The target was a bacterial DUF3791 domain-containing protein: MHTPYDFQLEEKPKVLQDTTNFLAYCIESYKFAKQYTGKQVISLFDKYGVLDYIIDCAGALHTTGEQYIIQDIDDYIASSGSKVTCKD

The starting binder was an antibody Fv: VH: QITLKESGPTLVKPTQTLTLTCTFSGFSLSTSNAWISWIRQPPGKALEWLASILSKNLVRNNPSLKSRLTVTKDTSKNQVVLTMTNMDPVDTATYYCARLVTMEIGADGFDIWGQGTLVTVSS VL: DIQMTQSPSSLSTSVGDRVTITCRASQDINNALAWYQQKPGKAPKLLIYAADSLQSGVASRFSGSGSGTDFTFTISSLQPEDVATYFCQQDLSLPFTFGQGTKLEIK

The predicted pose of the binder on its target:
């Protein structure tokens, strides 16, 4: 009972869930570190495309500590989203 | 020494598509990124933010106009282009391009503006 | 969307007077508020960012204060060249929104 289709479907949901879990971790970490409300963090992240940035850099950021992730997000925001670290 | 200049038609008929170009001088889009925004001002009324672009994958549109707006960046020409479909007389306004800069974490500013171009939508 | 309401809509006063303009946000915007000056036929000019920080090259008679929902813009001593429309803008969340403006004139 083995098909390429079944494997692809399982990989896609797992990869999506892992990415979603990491995004939630970054938001909560940032909220706590900055003493922002969740609404304020989401508004700030939406403005600069921080969620897209985190997704693009998830491989590198996953292996780092919380303090590094917060500083990296701050560096990205301070550059108005022009910082290139992972893809560009 | 950095300047922005809007160019395009000053008269457009209802239902036509408007295309405006913002040209940078004193700064190269091919070597540096900047958030460039389109903002309009109807005569005697408040400014309205339309869209901002950093890259082809980082575009933000005003939700009220999203279906009508396209913003692209042409780094080889040092230009940002706004396309707005299905123009109507209520879209008559001065259109500005402006640079958005993070002044501090959590607070921005439009620090450089073009001179603006008046676009009249009329039969 | 976050609505920005300015008061007054227009103001006529004398050279040397203190001018005060207020801006109210419909939601808590922390300090994500900027003030602009726009002279007739000209593009806006950034004066104040982050509610109270003076932009480089802007005269020190201009100032801002406030946080949350209530913000104040002040000209300590009005000069003839300050005749313009002044407006606030929130930059916390999209869409960016602007106040309706306050037209300032000299008697």
């Amino acid at each position: 009972m083995h098909t390429p289709y079944d494997f692809q479907l399982e990989e896609k949901p797992k990869v999506l869930q892992d990415t979603t879990n990491f995004l939630a971790y970054c938001i909560e970490s940032y909220k706590f570190a900055k003493q922002y409300t969740g609404k304020q963090v989401i508004s700030l992240f939406d403005k600069y495309g921080v969620l897209d940035y985190i997704i693009d850099c998830a491989g590198a950021l996953h292996t780092t500590g919380e303090q590094y992730i917060i500083q990296d997000i701050d560096d990205y925001i301070a550059s108005s989203g022009s910082k290139v670290t992972c893809k560009d | 020494q950095i300047t922005l200049k809007e160019s395009g038609p000053t008269l457009v008929k209802p239902t036509q598509t408007l295309t405006l170009t913002c040209t940078f001088s004193g700064f190269s889009l091919s070597t540096s990124n900047a958030w460039i925004s389109w903002i309009r001002q109807p005569p005697g009324k408040a400014l309205e933010w339309l869209a901002s672009i950093l890259s082809k994958n980082l575009v933000r549109n005003n939700p009220s106009l999203k279906s009508r707006l396209t913003v692209t960046k042409d780094t080889s020409k040092n230009q940002v282009v706004l396309t707005m479909t299905n123009m109507d007389p209520v879209d008559t306004a001065t259109y500005y391009c402006a640079r958005l800069v993070t002044m501090e974490i959590g607070a921005d500013g439009f620090d450089i503006w073009g001179q603006g171009t008046l676009v009249t939508v009329s039969s | 969307d976050i609505q920005m309401t300015q008061s007054p809509s227009s103001l006529s006063t004398s050279v040397g007077d203190r001018v005060t303009i207020t801006c109210r946000a419909s939601q808590d915007i922390n300090n994500a508020l900027a003030w602009y000056q726009q002279k007739p036929g000209k593009a806006p000019k950034l004066l104040i960012y982050a509610a109270d920080s003076l932009q480089s090259g802007v005269a020190s008679r201009f100032s801002g204060s406030g946080s949350g929902t209530d913000f104040t813009f002040t000209i300590s001593s009005l000069q003839p060249e300050d005749v313009a429309t002044y407006f606030c803008q929130q930059d916390l969340s999209l869409p960016f929104t602007f106040g309706q403006g306050t037209k300032l004139e000299i008697k």

Binder residues carry H: (heavy chain) or L: (light chain), target residues have no prefix, and numbering runs sequentially along each chain. The site spanned the helical segments around Lys47 and Ile77 and the loop at Ser80. Initially, Lys47 formed salt bridges with H:Asp108 and L:Asp91 and lay against L:Leu94 and L:Phe96, while the heavy-chain CDRs covered Tyr48 and residues from Asp74 to Ser82. All structures and binding effects described here, however plausible, were computed rather than measured.

H:L54W + H:D108M appeared highly detrimental to predicted binding. H:Leu54 in CDR-H2 had rested against Gly81 and Ser82, and H:Asp108 in CDR-H3 had paired with Lys47 and hydrogen-bonded to Tyr48. Methionine could not supply that charge, but the variant had no reliable pose and neither substitution could be blamed alone.

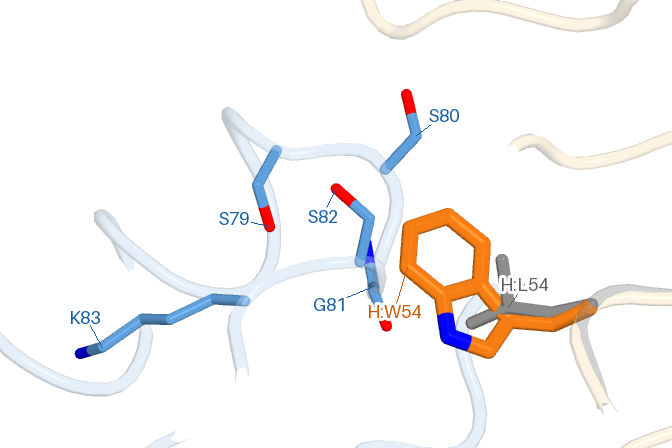
H:L54W overlaid on the earlier pose near Gly81 and Ser82, with the old side chain gray, the new one orange and target residues blue. Each close-up shows one of several predicted models, with close polar atoms joined by dashes; only those that persist from model to model count as bonds in the text.

Judged against the working design, still the starting Fv, H:L58F + H:D108F had a far looser predicted hold. H:Leu58 in CDR-H2 had only grazed Tyr48, Gly49 and Tyr76. The variant added two aromatic rings and removed a carboxylate partner of Lys47, and it could not be placed with confidence.

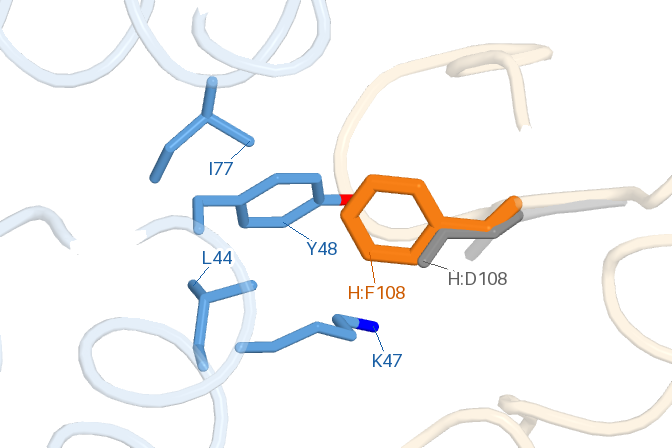
H:D108F overlaid on the earlier pose, with Leu44, Lys47, Tyr48 and Ile77.

With H:D108Y alone, affinity was predicted to fall sharply, and no dependable pose emerged. Tyrosine gave up the salt bridge to Lys47, and its large, rigid ring probably fitted too poorly beside Lys47 and Tyr48 to compensate.

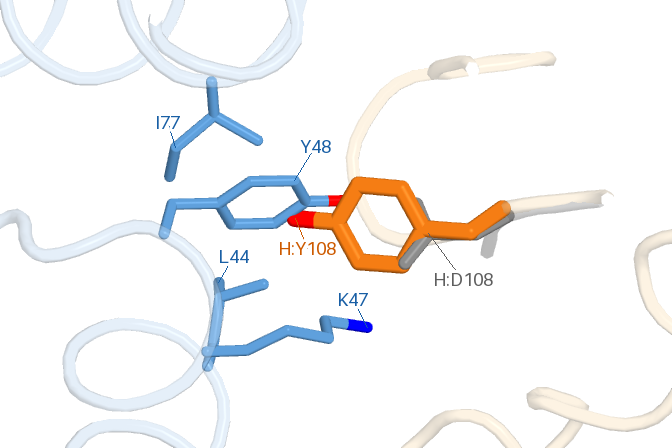
H:D108Y overlaid on the earlier pose beside Lys47 and Tyr48.

Engineering in H:N33D + H:L54W + L:N30L gave the target a tighter predicted partner. In CDR-H1, H:Asp33 hydrogen-bonded to Ser82, where asparagine had only packed. H:Trp54 kept the contacts with Gly81 and Ser82, and L:Leu30 in CDR-L1 settled against Tyr36 and Gln40, which asparagine had scarcely reached. Nearby, H:Trp35 shifted its packing from Ser80 to Lys47, L:Leu92 met Gln40, and H:Thr102 lost its bond to the Ile77 backbone. Both the new hydrogen bond and the added nonpolar packing may have helped. All three substitutions entered the working design.

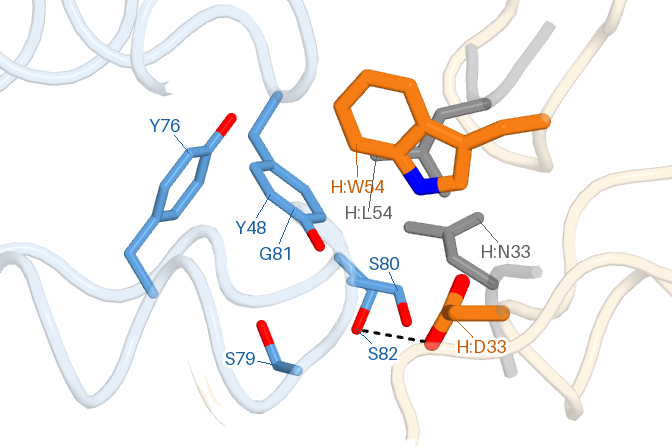
H:L54W and H:N33D with Ser79, Ser80, Gly81 and Ser82.

H:D108V + L:D28Q was notable for severely impairing predicted binding. H:Asp108 had engaged Lys47 and Tyr48, while L:Asp28 in CDR-L1 had bonded to Gln40 through both backbone and side chain. Removing both carboxylates may have weakened two polar attachments at once, although no trustworthy pose was available to show this.

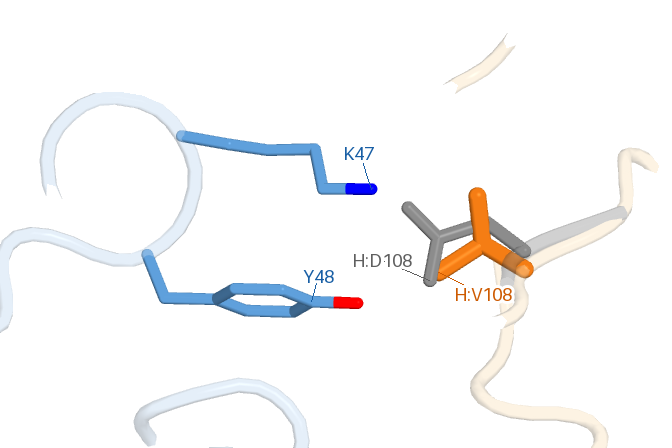
H:D108V overlaid on the earlier pose, with Lys47 and Tyr48.

H:E104S made the Fv bind about the same in the prediction and was not retained. Neither glutamate nor serine at this CDR-H3 position touched the target consistently, which probably explained the tolerance. H:Trp35 regained its packing against Ser80 without evident benefit.

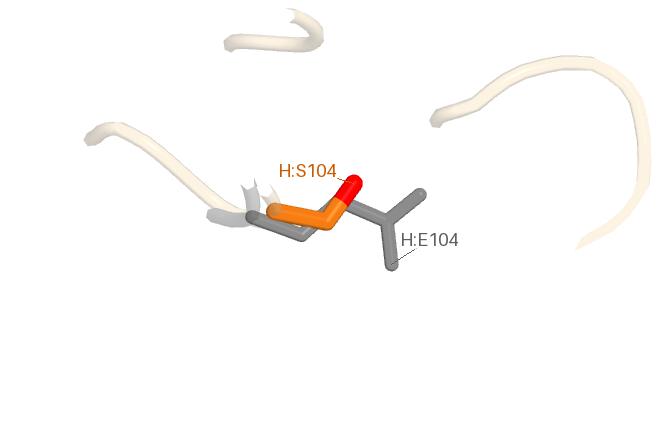
H:E104S, with no target residue near enough to be drawn.

H:D33L appeared detrimental to modelled binding. Leucine lost the hydrogen bond to Ser82 and merely brushed Ser79, Ser80 and Ser82. H:Trp35 also parted from Lys47, and H:Trp54 from Gly81. This serine-rich stretch seemed to suit a small polar partner better than a hydrocarbon side chain.

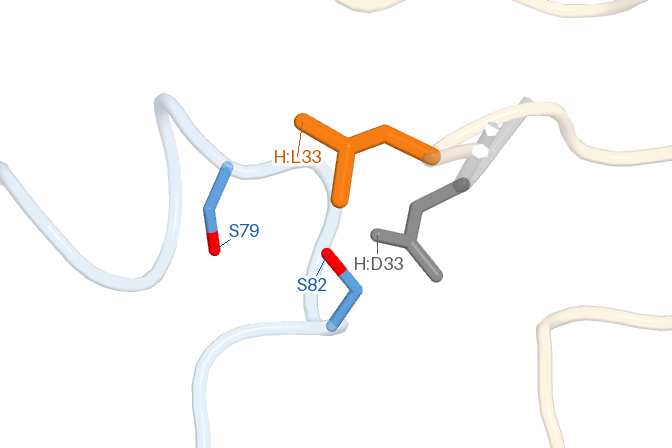
H:D33L with Ser79 and Ser82.

Relative to the working design, H:T102I + H:D108M + L:A32F had a much looser computed hold, with no credible pose. The hydroxyl of H:Thr102 in CDR-H3 had bonded to Tyr48 and Ser80, whereas L:Ala32 in CDR-L1 had made no lasting contact. Losing that hydroxyl together with the H:Asp108 carboxylate may have stripped too many polar partners from around Tyr48.

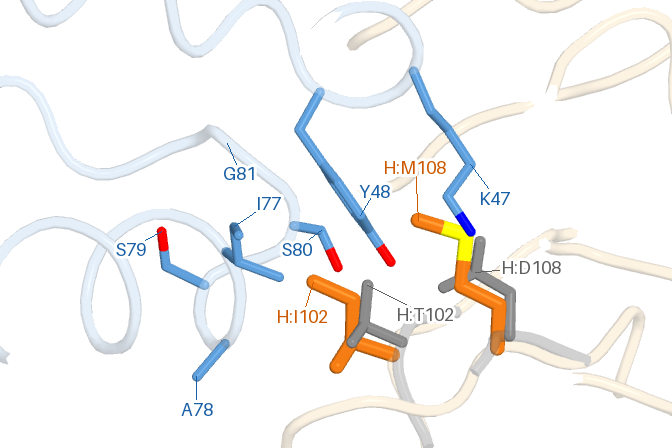
H:T102I and H:D108M overlaid on the earlier pose, with Lys47, Tyr48, Ile77 and Ser80.

With L:A32F alone, affinity was predicted to increase, and the substitution was carried forward. The new ring only skimmed Tyr36. Elsewhere, the H:Gly106 backbone gained a hydrogen bond to Lys47 and L:Leu92 packed against Ser43, while H:Thr102 lost its bond to Tyr48. The benefit may therefore have come indirectly, from a reseating of neighbouring loops. It also pointed to the heavy-chain substitutions as the likely problem in the preceding variant.

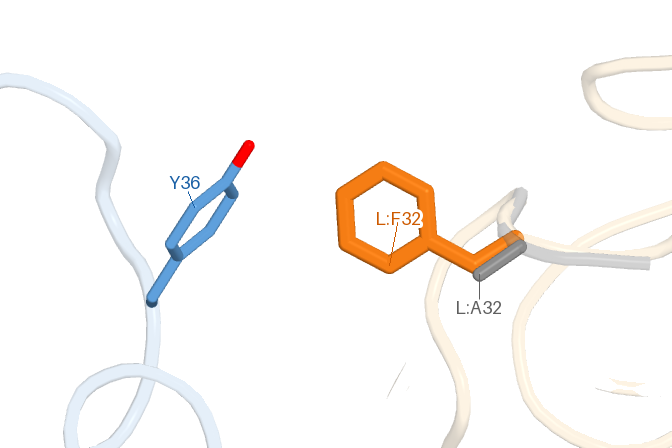
L:A32F with Tyr36.

Introducing H:W54K + L:L92Y + L:F96Y produced a far looser predicted partner. H:Trp54 had covered Ser80, Gly81 and Ser82, and in CDR-L3, L:Leu92 had lain against Gln40 and Ser43 and L:Phe96 against Lys47. All three packing residues became more polar, but the pose was too uncertain to reveal which change mattered.

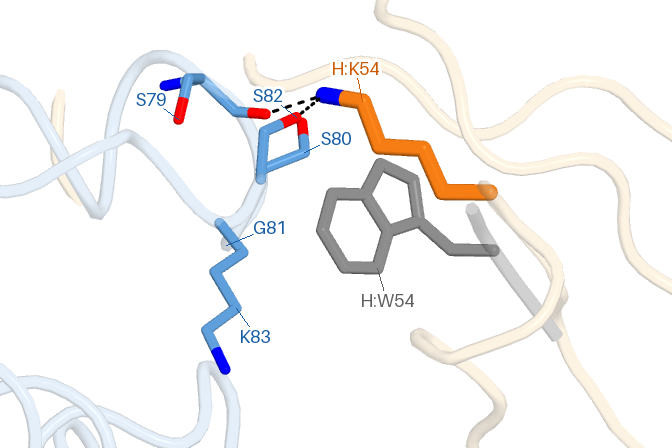
H:W54K with the target stretch from Ser79 to Lys83.

H:R60E + L:D28H was of interest because it greatly impaired computed binding. H:Arg60 in CDR-H2 had donated a hydrogen bond to the Asp46 backbone, which glutamate could not do, and a negative charge there may have been repelled by Asp46. The bonds from L:Asp28 to Gln40 were also put at risk. No reliable pose distinguished these possibilities.

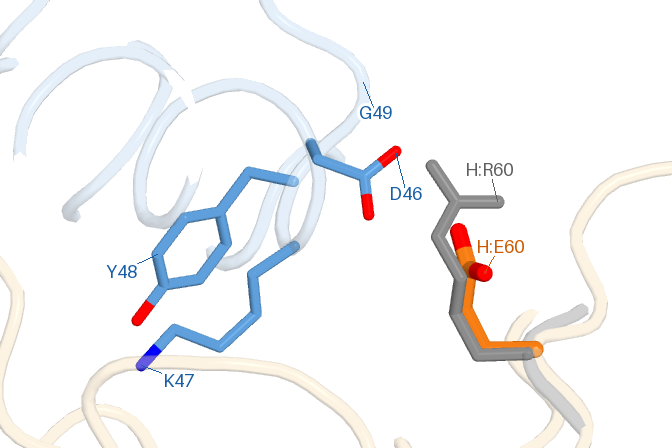
H:R60E overlaid on the earlier pose, with Asp46, Lys47, Tyr48 and Gly49.

H:G106E + L:D28R + L:S93K made the Fv bind far worse in the model and left its placement unresolved. H:Gly106 in CDR-H3 had offered its backbone to Lys47, L:Asp28 had bonded to Gln40, and L:Ser93 in CDR-L3 had lightly touched Ser43. Long, charged replacements for these compact residues may have crowded the helix.

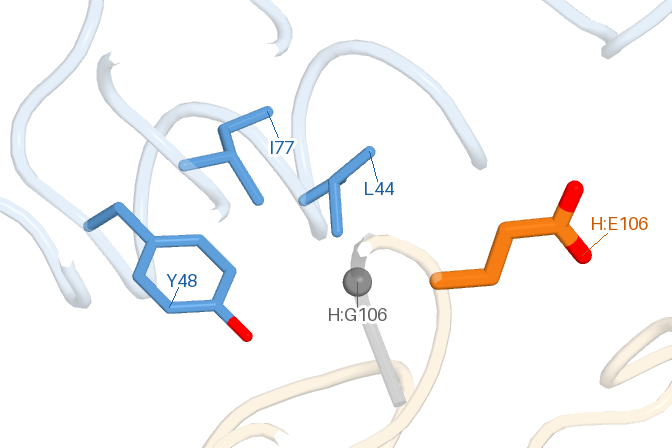
H:G106E overlaid on the earlier pose, with Leu44, Tyr48 and Ile77.

H:R60W + H:T102L + L:L92M appeared strongly detrimental to predicted binding. The substitutions removed the guanidinium that had bonded to the Asp46 backbone and the hydroxyl that had bonded to Ser80, and altered the side chain lying against Gln40 and Ser43. Lost hydrogen bonds were a plausible cause, though the new contacts could not be established.

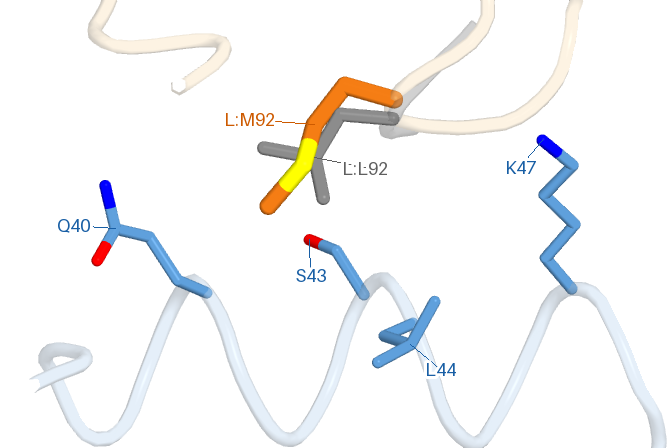
L:L92M with Gln40, Ser43, Leu44 and Lys47.

Compared with the working design, L:L30G + L:F96Y had a far weaker predicted grip. Glycine gave up the leucine's packing against Tyr36 and Gln40, keeping only a marginal contact with Gln40, whereas L:Tyr96 still rested on Lys47. L:Gln27 lost its bond to Lys39, and H:Asp33 its contacts with Ser79 and Ser80. A restored bond from H:Thr102 to Tyr48 and new packing of L:Phe32 against Leu44 did not compensate. The missing leucine was the more visible explanation, but a cost from the tyrosine hydroxyl could not be excluded.

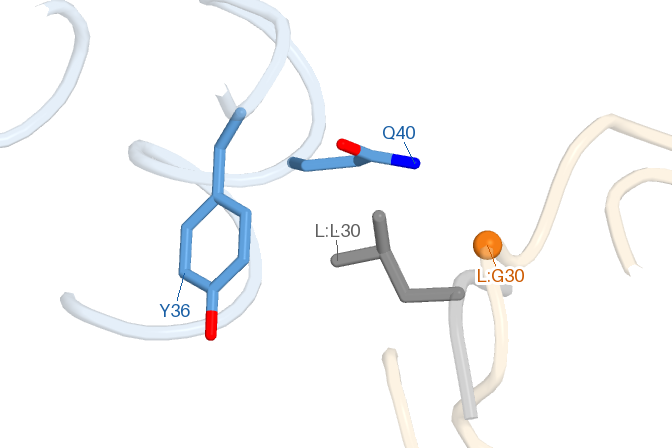
L:L30G with Tyr36 and Gln40.

With H:S32F + H:G106A + L:S93A, affinity was expected to decrease. H:Ala106 kept the backbone bond to Lys47, added one to Tyr48 and packed against Leu44. Like the serines they replaced, H:Phe32 in CDR-H1 made no persistent contact and L:Ala93 hardly reached Ser43. These local contacts did not explain the decline, which may have reflected H:Asp33 disengaging from Ser79 and Ser80, and H:Ile105 from Ile77.

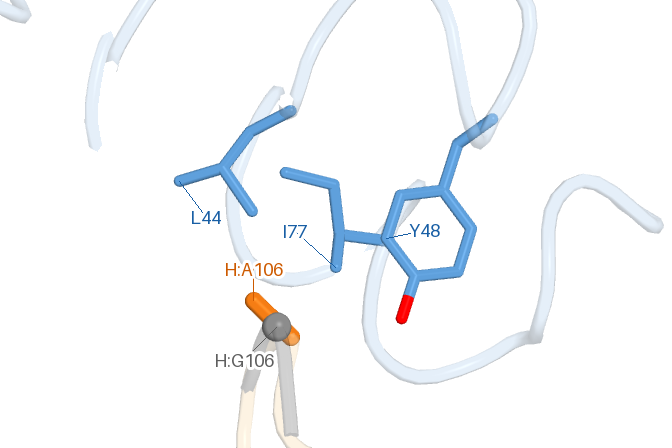
H:G106A with Leu44, Tyr48 and Ile77.

Building in H:W35I + H:D108M yielded a tighter predicted partner, which became the working design. H:Trp35 in CDR-H1 had packed against Ser80 and bonded to its backbone, whereas isoleucine only grazed it. H:Met108 replaced the aspartate's salt bridge and hydrogen bond with packing against Lys47 and Tyr48, a role suited to a flexible nonpolar chain. H:Trp54 also reached Lys47, and hydrogen bonds formed from H:Lys56 to Tyr76 and from H:Thr102 to Tyr48. Both earlier variants containing H:Met108 had retained H:Trp35 and fared badly, so the smaller isoleucine may have allowed the interface to repack. Those variants differed elsewhere too, however, and neither substitution was tested alone.

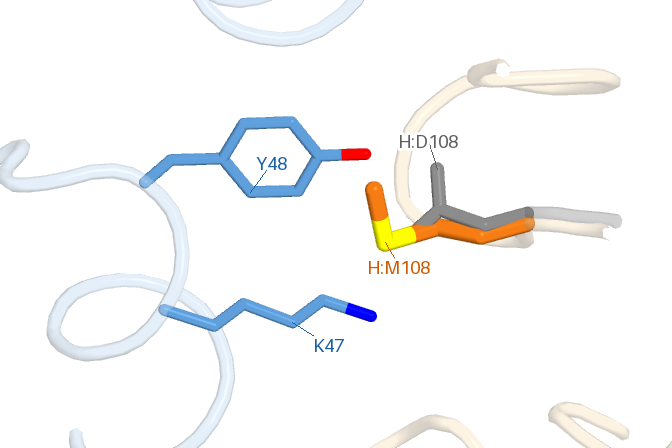
H:D108M with Lys47 and Tyr48.

H:S55Q + L:D28N was notable for leaving predicted binding essentially unmoved, and it was not adopted. H:Gln55 in CDR-H2 brushed Ser82, where serine had made no stable contact, and L:Asn28 preserved both hydrogen bonds to Gln40, suggesting that they did not require a negative charge. H:Lys56 lost its bond to Tyr76 and H:Leu58 its packing against Tyr48, without apparent net cost.

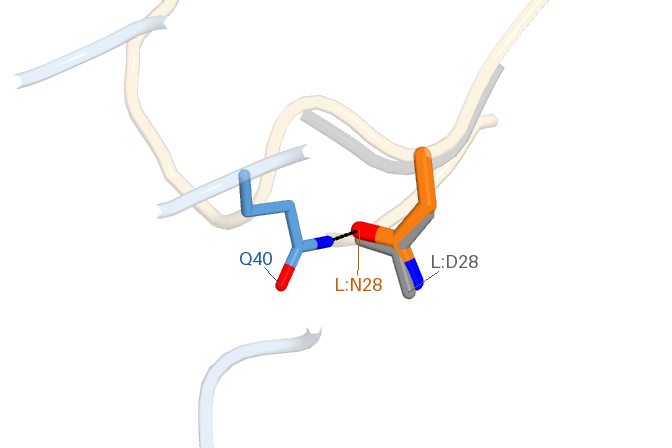
L:D28N with Gln40.

The best design combined H:N33D + H:W35I + H:L54W + H:D108M + L:N30L + L:A32F, had a confidently modelled interface, and was predicted to bind far better than the starting Fv: VH: QITLKESGPTLVKPTQTLTLTCTFSGFSLSTSDAIISWIRQPPGKALEWLASIWSKNLVRNNPSLKSRLTVTKDTSKNQVVLTMTNMDPVDTATYYCARLVTMEIGAMGFDIWGQGTLVTVSS VL: DIQMTQSPSSLSTSVGDRVTITCRASQDILNFLAWYQQKPGKAPKLLIYAADSLQSGVASRFSGSGSGTDFTFTISSLQPEDVATYFCQQDLSLPFTFGQGTKLEIK

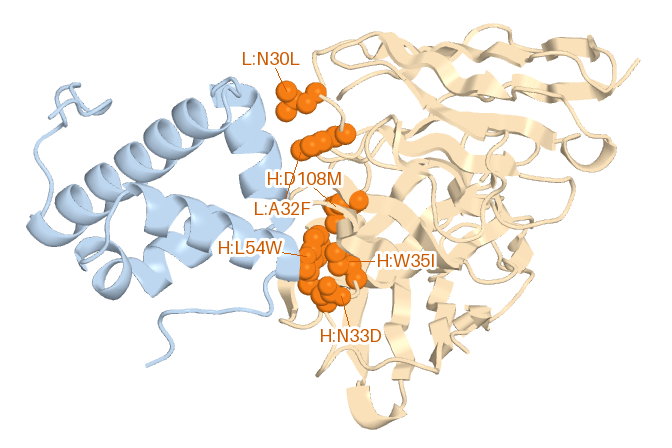
The whole final complex, with the target pale blue, the binder pale orange and side chains that differ from the start as orange spheres.

Overall, the predictions favored a binder that enclosed Lys47 and Tyr48. L:Asp91 supplied a salt bridge to the lysine and H:Gly106 a backbone hydrogen bond, while H:Trp54, H:Met108, L:Leu94 and L:Phe96 provided nonpolar surface around it. H:Leu58 and H:Met108 packed against Tyr48, and the H:Thr102 hydroxyl linked it to Ser80. On one flank, the preferred design placed small, polar H:Asp33 against the serine-rich stretch and nonpolar H:Ile105 against Asp74 and Ile77. On the other, it offered Tyr36 and Gln40 the aliphatic L:Leu30, with aromatic L:Phe32 nearby and a short hydrogen-bonding residue, L:Asp28 or L:Asn28, for Gln40.

The predictions disfavored H:Leu33 and H:Tyr108 individually, and favored replacing H:Asp108 only when methionine was accompanied by H:Ile35. They also argued against nonpolar replacements for H:Thr102, removal of the H:Arg60 bond to Asp46, truncation of L:Leu30 and tyrosine in place of L:Phe96, although these cautions rested entirely on variants with several substitutions.